# Editing a minibinder against a DUF1858 domain-containing protein

The target was a DUF1858 domain-containing protein.

Target sequence: MTNKKISKTQNIAQIAQQNPEAVHKLVSDYGLHCLGCPMAAFESLEEGAQAHGMSAEEIDSMIEELNKKK

Starting minibinder sequence: SGDLERILELLEDFKNGRFSDEAMEEVGVNMIIALAQGEMSEKDYFELADVHMELAEYAEKADRPSPEKIRDFGRRMDEIVRRILNQ

Co-folded model of the target and the binder:
């Protein structure tokens, strides 16, 4: 049985379903504020992070950190 | 539902004409969590999110947001959330 991990291809709503605390960390620790657009919840985490200026390496580090609690 | 009740708590500042970026963001986060946890439908989420977006656009453009307009946005969102909780 494989443990379910947060993936950068998931949208914010999918992450919130499995791990609401991770959504709070995205905002508090990484500054990934909710966009003013209602559709922001349905963008992939990678797309949102890139729009906020994160590099591929920063995104991968973020994903590793979020998954440490799983 | 704790997420919707948290939104009501945050909205009290708006209903008193007080705006903060932090409270605005936390409302948005709790809206997403409430949607994902099944506490509101997609239809209700988009209704609430439209008002949230209007407030965000107003606050971004305004140099000093009008307390009366902030109160109006707060009351509109509060009404929606209370309707959802009454379902």
């Amino acid at each position: 049985m494989t443990n379910k991990k947060i993936s950068k291809t998931q949208n914010i709503a999918q992450i919130a379903q499995q791990n609401p605390e991770a959504v709070h960390k995205l905002v508090s620790d990484y500054g990934l504020h909710c966009l003013g657009c209602p559709m922001a919840a349905f963008e992939s985490l990678e797309e949102g992070a890139q729009a906020h200026g994160m590099s591929a390496e920063e995104i991968d580090s973020m994903i590793e950190e979020l998954n440490k609690k799983k | 539902s704790g997420d919707l009740e948290r939104i009501l708590e945050l909205l009290e500042d708006f209903k008193n004409g007080r705006f903060s970026d932090e409270a605005m963001e936390e409302v948005g986060v709790n809206m997403i969590i409430a949607l994902a946890q099944g506490e509101m439908s997609e239809k209700d989420y988009f209704e609430l999110a439209d008002v949230h977006m209007e407030l965000a656009e107003y606050a971004e453009k305004a140099d000093r947001p009008s307390p009366e307009k902030i109160r109006d946005f707060g009351r509109r969102m509060d009404e929606i959330v209370r309707r959802i909780l009454n379902q």

All the complexes described here were computer models, and every binding outcome was predicted from them rather than measured.

## Helix 2 beside the target's Ala13, Ala16 and Gln17

The first design changed binder Ala36 to Leu. The alanine sat in the binder's second helix, where it rested against target Ala13, Ala16 and Gln17. The result was a predicted loss relative to the starting design. The edited binder could not be placed on the target with confidence, so there were no reliable new contacts to inspect. A likely explanation was lack of room: alanine lets two helices approach closely, and a branched leucine could have held them apart.

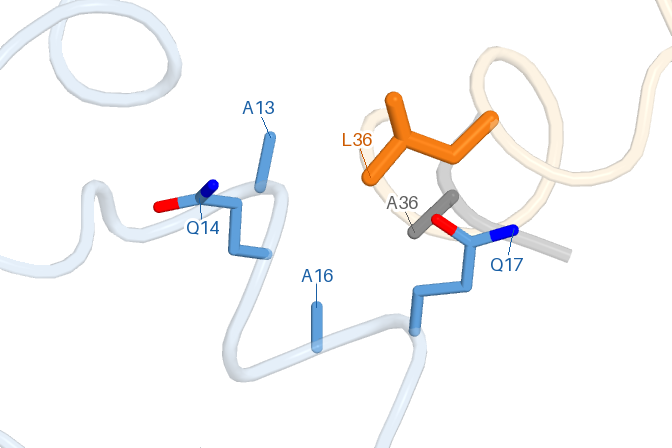
Binder Ala36 to Leu, with the old side chain in gray, the new one in orange, and target Ala13, Gln14, Ala16 and Gln17 in blue. These views use one predicted model apiece and draw its polar contacts as dashes; some don't hold up in repeat predictions, and the text doesn't count them.

The next design went back to the starting sequence and changed Ala36 to Asp, replacing the same methyl group next to target Ala13, Ala16 and Gln17. This also gave a predicted loss, and the starting design remained the running best. Again the model settled on no trustworthy binding arrangement. Aspartate may have paid a price for burying its charge, but since a greasy residue and an acidic one both did worse, their extra size was the simpler common explanation.

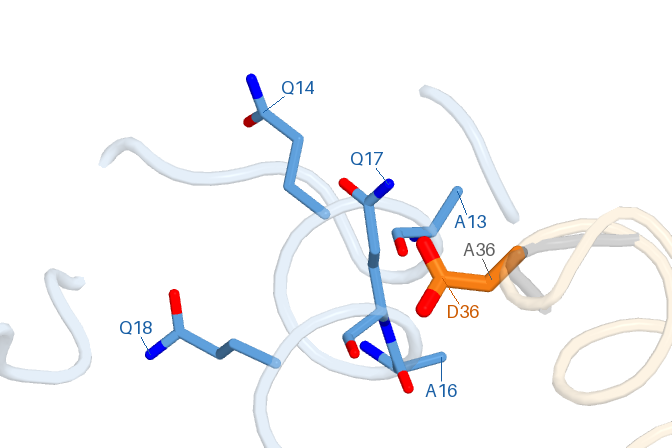
Binder Ala36 to Asp, overlaid on the earlier design's pose, with target Ala13, Gln14, Ala16, Gln17 and Gln18.

## The central turns of helix 2

Two turns earlier in the same helix, a design changed Gly28 to Ser. The glycine had made no consistent contact with the target. A large predicted gain followed, and this design became the running best.

Ser28 formed a hydrogen bond to the backbone of target Leu35 and lay against target Gly36 and Pro38. Nearby, binder Glu25 picked up target Val27 and Gly36, and binder Met31 reached target Pro38. Some contacts dropped away: binder Ile32 left target Ile12, binder Phe46 left target Pro38, and binder Met53 left target Gly36. Serine probably suited this spot because it was just long enough to offer a hydroxyl to the target's main chain without crowding it.

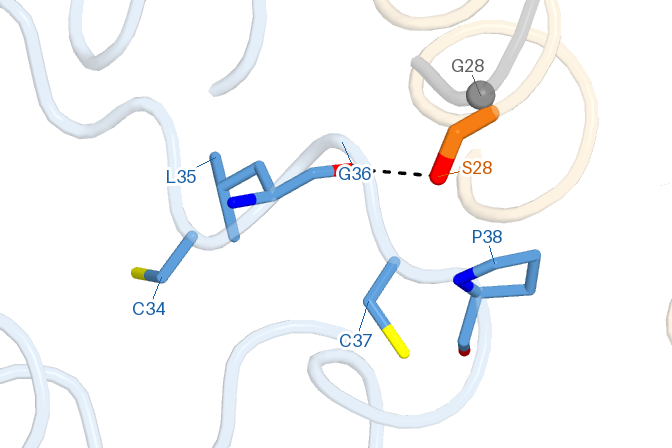
Binder Gly28 to Ser, shown with target Cys34, Leu35, Gly36, Cys37 and Pro38.

With Ser28 in place, the following design combined Asn30 to Leu with Ala36 to Leu. Asn30 had only grazed target His24, while Ala36 still sat against target Ala13, Ala16 and Gln17. Together the edits produced a large predicted loss, and neither was kept. The binder's position became too uncertain to assign contacts to either leucine. Crowding at position 36 was a reasonable suspect, given that edit's earlier showing alone, but the share due to Asn30 to Leu could not be separated out.

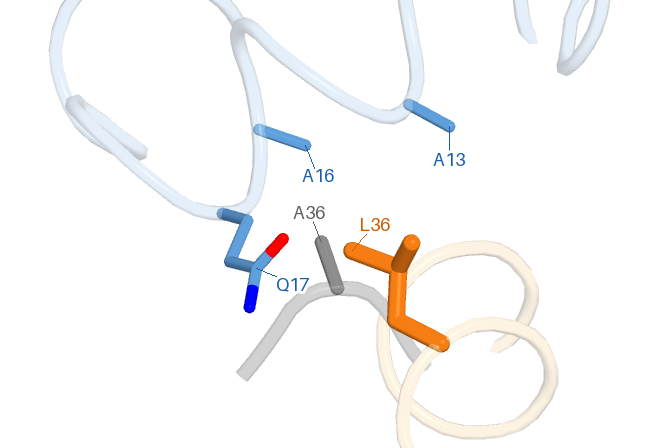
Binder Ala36 to Leu, next to target Ala13, Ala16 and Gln17.

## Helix 3 over the target's Pro38 and Phe42

In the binder's third helix, the next edit was Tyr45 to Phe. The tyrosine had leaned on target Pro38 and Phe42 and made a hydrogen bond to the backbone of that proline. Removing its hydroxyl brought a predicted gain, so Phe45 joined Ser28 in the running best.

The phenylalanine kept the contacts with target Pro38 and Phe42 without the hydrogen bond, and binder Ile32 now touched Pro38 as well. This suggested that the ring was the useful part of the residue, as aromatic rings generally sit well against proline and against each other. A partly buried hydroxyl must give up its bonds to water, and here its bond to the target may not have repaid that cost.

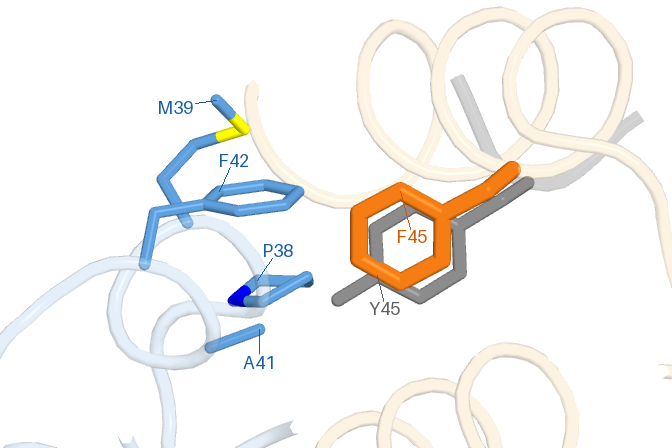
Binder Tyr45 to Phe, among target Pro38, Met39, Ala41 and Phe42.

## The target-facing side of helix 2, with helices 1 and 4

Another design paired Ile7 to Val with Ala36 to Gly. Ile7, in the first helix, had no regular partner on the target, and Ala36 lay against target Ala13, Ala16 and Gln17. The pair gave a predicted gain, and both edits were carried into the new running best.

Val7 likewise stayed clear of the target, Gly36 only brushed the alanine's former partners, and binder Ile32 recovered its contact with target Ile12. Losing the methyl group may have let the helix seat more comfortably, which would fit the losses with larger residues at position 36. Still, glycine usually costs some helix stability, and neither edit was tried alone, so the gain could be assigned only to the pair.

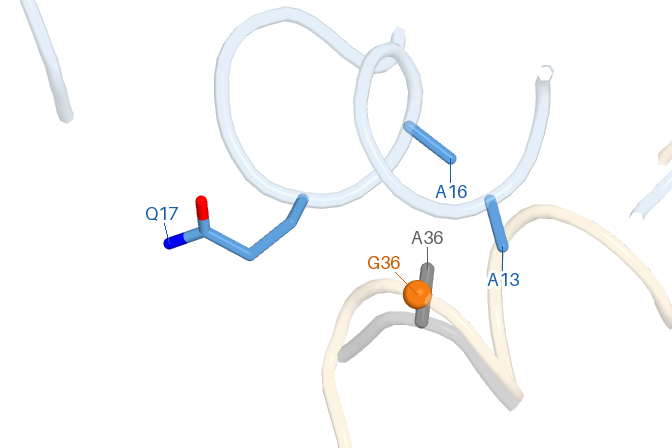
Binder Ala36 to Gly, facing target Ala13, Ala16 and Gln17.

Next came Val29 to Trp. This helix 2 valine had been in light contact with target Val23, His24, Val27 and Leu35. The predicted loss was large, and valine stayed. Tryptophan did press against target His24 and Val27, so the contacts alone did not explain the result. Possibly its rigid indole was too bulky to fit between the helices without strain.

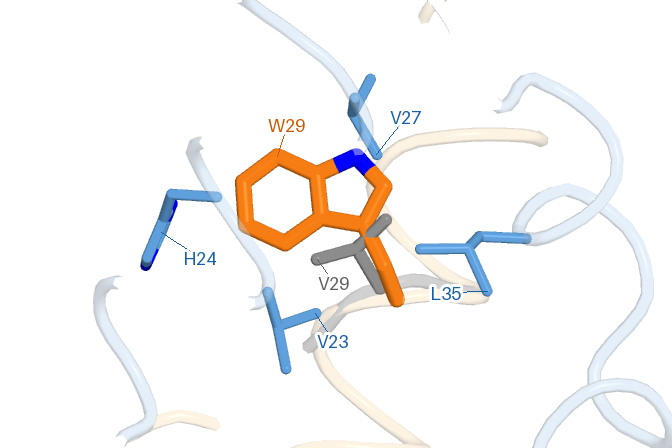
Binder Val29 to Trp, with target Val23, His24, Val27 and Leu35.

At the adjacent position, a design changed Ser28 to Phe. The serine had been hydrogen bonded to the backbone of target Leu35 and tucked against target Gly36 and Pro38. This edit led to a large predicted loss against the running best.

Phe28 made only a glancing contact with target Cys37. Binder Phe46 gained target Pro38, but binder Met31 and Ile32 both lost it, and binder Glu25 came away from target Gly36. The ring could not replace the hydrogen bond and probably pushed its neighbors out of place. Of the residues tried here, only serine combined small size with a side chain able to bond to the backbone.

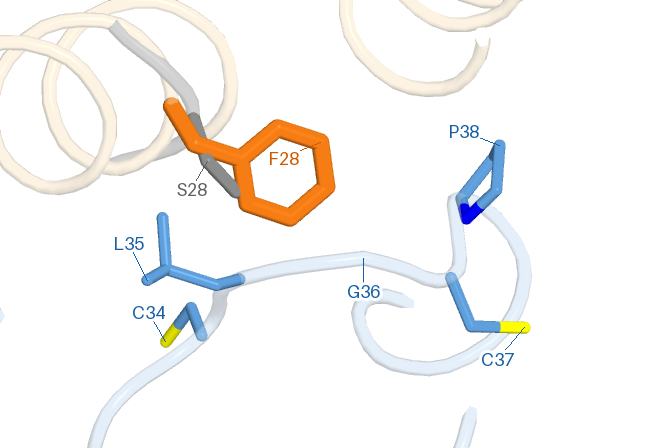
Binder Ser28 to Phe, beside the target stretch from Cys34 to Pro38.

In the fourth helix, a design changed Glu79 to Ala, at a position with no lasting target contact. The prediction was essentially unchanged, and the edit was not adopted. Alanine did not engage the target either, so the charge it removed probably mattered little to the interface.

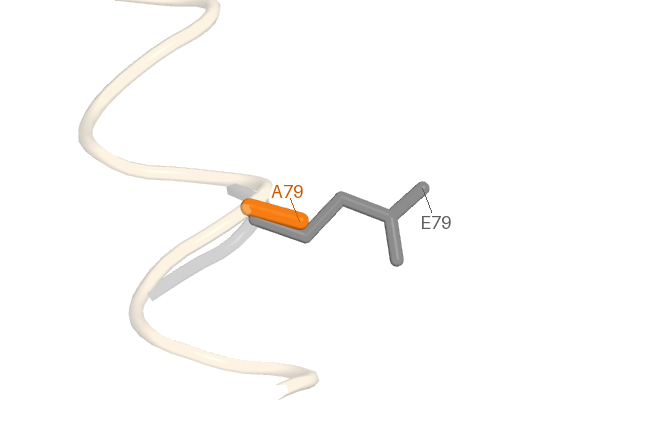
Binder Glu79 to Ala, with no target residue near enough to be drawn.

## Helices 2 and 3 around the target's Gly36 and Pro38

The next design made two edits that preserved charge, Glu26 to Asp in helix 2 and Lys43 to Arg in helix 3. Neither original residue had touched the target consistently. There was no clear predicted gain or loss, and the running best stood. The replacements also found no target partners, and presumably left the binder's surface chemistry much as it had been.

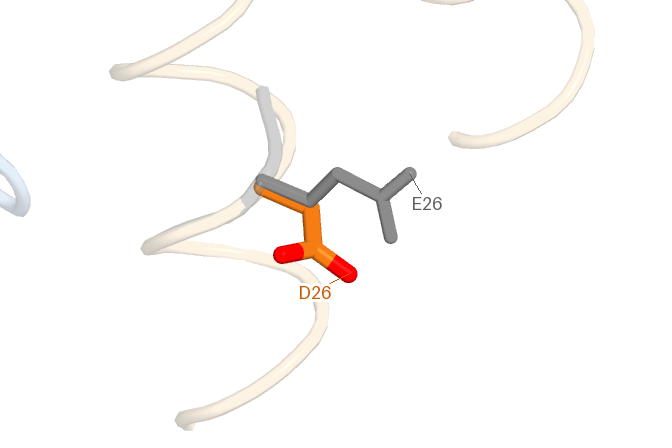
Binder Glu26 to Asp, with no target residue close enough to appear.

Then a design changed Met31 to Ile in helix 2, where the methionine had rested on target Pro38. It came out as a large predicted loss and was dropped.

Ile31 contacted target Leu35 instead of Pro38. Binder Ser28 now lay against that leucine but lost its hydrogen bond to the backbone, while binder Glu25 lost its hydrogen bond to target His33 and its contact with target Gly36. Firmer contact of binder Val29 with target His24 and Val27 did not compensate. Isoleucine branches close to the main chain and is less adaptable than methionine, so it may have shifted the helix enough to spoil the nearby polar contacts.

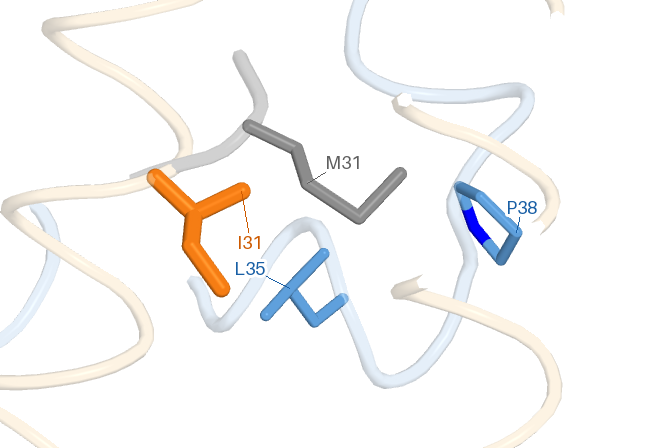
Binder Met31 to Ile, shown with target Leu35 and Pro38.

Val29 to Ala and Met53 to Val were tried together. Val29 had skimmed target Val23, His24, Val27 and Leu35, and Met53 had reached from helix 3 to target Met39. Here too the predicted loss was large, leaving the running best as it was. Ala29 retained only faint contact with target Val23 and Val27, and Val53 grazed target Pro38 in place of Met39. The shorter side chains probably left gaps, although either edit could have caused most of the loss.

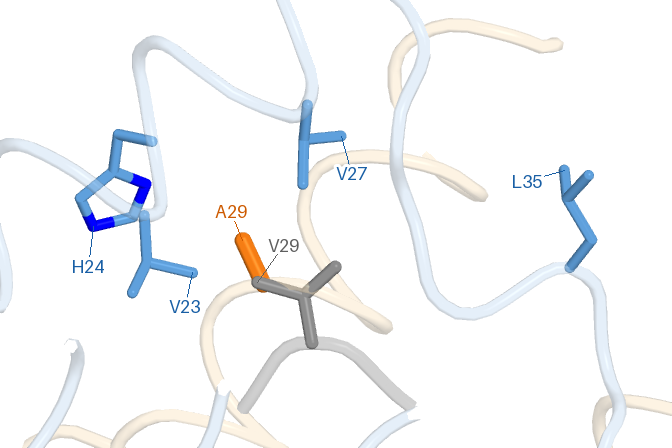
Binder Val29 to Ala, near target Val23, His24, Val27 and Leu35.

A further design combined Glu25 to Ser with Phe46 to Leu. Glu25 had lain against target Val27, His33 and Gly36, with a hydrogen bond to the histidine, and Phe46 had covered target Met39 and Phe42. The combination gave a predicted loss and was not carried forward.

Ser25 scarcely reached target Leu35 and Gly36, and Leu46 held on to target Met39 but not Phe42. New contacts arose between binder Glu42 and target Phe42, and between binder Phe45 and target Ala41. The missing hydrogen bond and the missing aromatic contact were both plausible causes, and this design could not distinguish them.

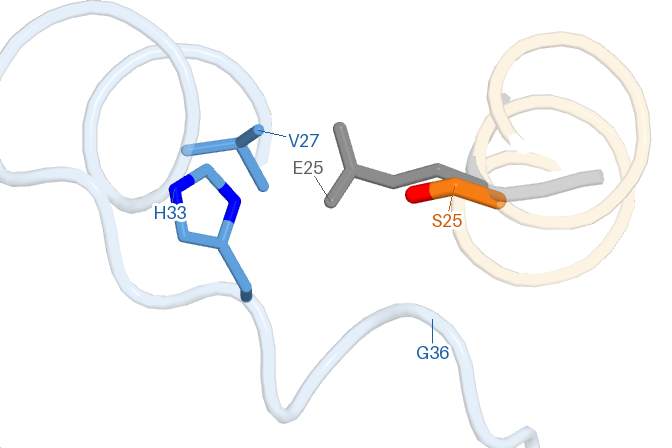
Binder Glu25 to Ser, with target Val27, His33 and Gly36.

One turn along helix 3 from Phe46, a design changed Asp50 to Arg. The aspartate had no persistent contact with the target. Despite the charge reversal, predicted binding stayed about level, and the running best kept Asp50. Arginine found no steady partner either, suggesting that the target was largely indifferent to charge at this position.

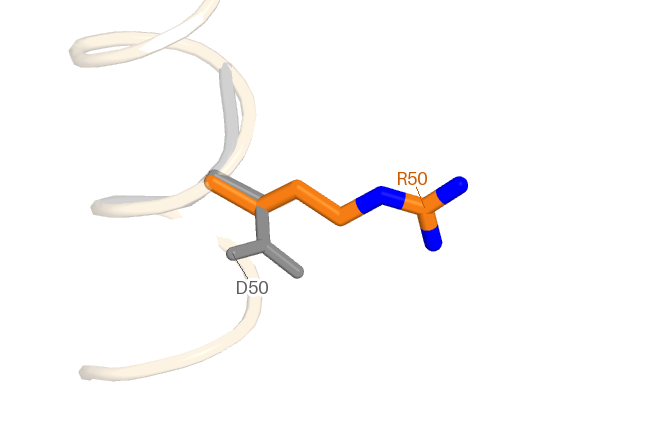
Binder Asp50 to Arg, with no target residue within drawing range.

Back in helix 2, the edit was Met24 to Leu, replacing a residue that had just brushed target Gly36. It made no appreciable difference to the prediction and was not retained. Leucine had no regular target contact, so the methionine's light touch had probably contributed little.

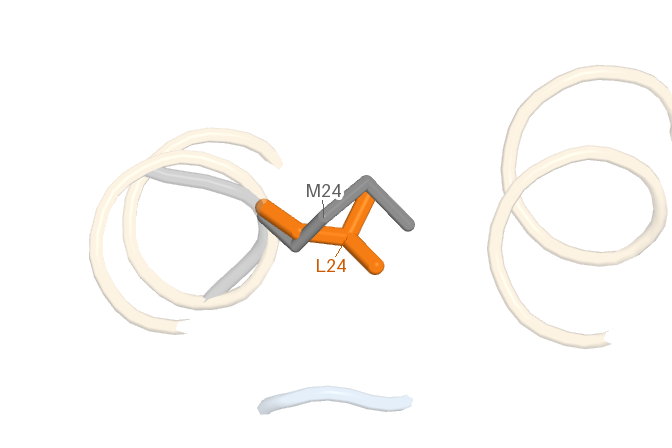
Binder Met24 to Leu, with no target residue near enough to show.

Farther along helix 3, a design changed Lys61 to Arg, where the lysine had not engaged the target. Predicted binding was about the same as for the running best, which stayed in place. Arginine also remained out of contact, and one positive side chain apparently served as well as the other.

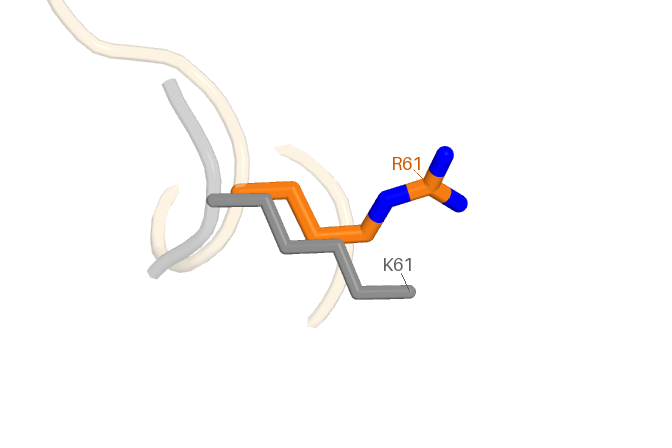
Binder Lys61 to Arg, with no target residue close enough to be included.

## The whole interface

The best design overall carried Ile7 to Val, Gly28 to Ser, Ala36 to Gly and Tyr45 to Phe. It showed a large predicted gain over the starting design, and its interface was modeled with confidence.

Final minibinder sequence: SGDLERVLELLEDFKNGRFSDEAMEEVSVNMIIALGQGEMSEKDFFELADVHMELAEYAEKADRPSPEKIRDFGRRMDEIVRRILNQ

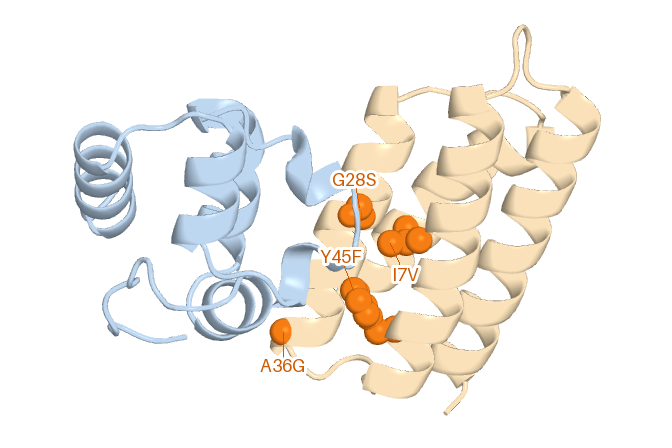
The whole final complex, with the target in pale blue, the binder in pale orange and the side chains that differ from the start as orange spheres.

The predictions favored a binder that surrounded target Pro38 and its neighbors with mostly nonpolar side chains from helices 2 and 3. Binder Ser28, Met31, Ile32, Phe45, Ala49 and His52 all met that proline. Binder Leu35, Phe45 and Phe46 covered target Phe42, while binder Phe46 and Met53 met target Met39. Within this patch, methionine was preferred to isoleucine at binder position 31, and phenylalanine to tyrosine at 45. Binder Ile32 also reached target Ile12 and Ala41, and binder Ile33 lay on target Pro20, Val23 and His24, though neither isoleucine was edited.

Among polar contacts, the clearest preference was for serine at binder position 28, small and able to bond to the backbone of target Leu35. Binder Glu25 bonded to target His33, and binder Gln37 to the backbone of target Ala16 and Gln17, but the glutamate was changed only in a pair and the glutamine never.

The models favored a very small residue at binder position 36, with glycine supported only alongside Val7, and a modest one such as valine at 29. They disfavored bulk at 28, 29 and 36, aspartate at 36, and the paired shortening of 29 and 53 or of 25 and 46. Edits confined to positions with little or no target contact left predicted binding about where it was.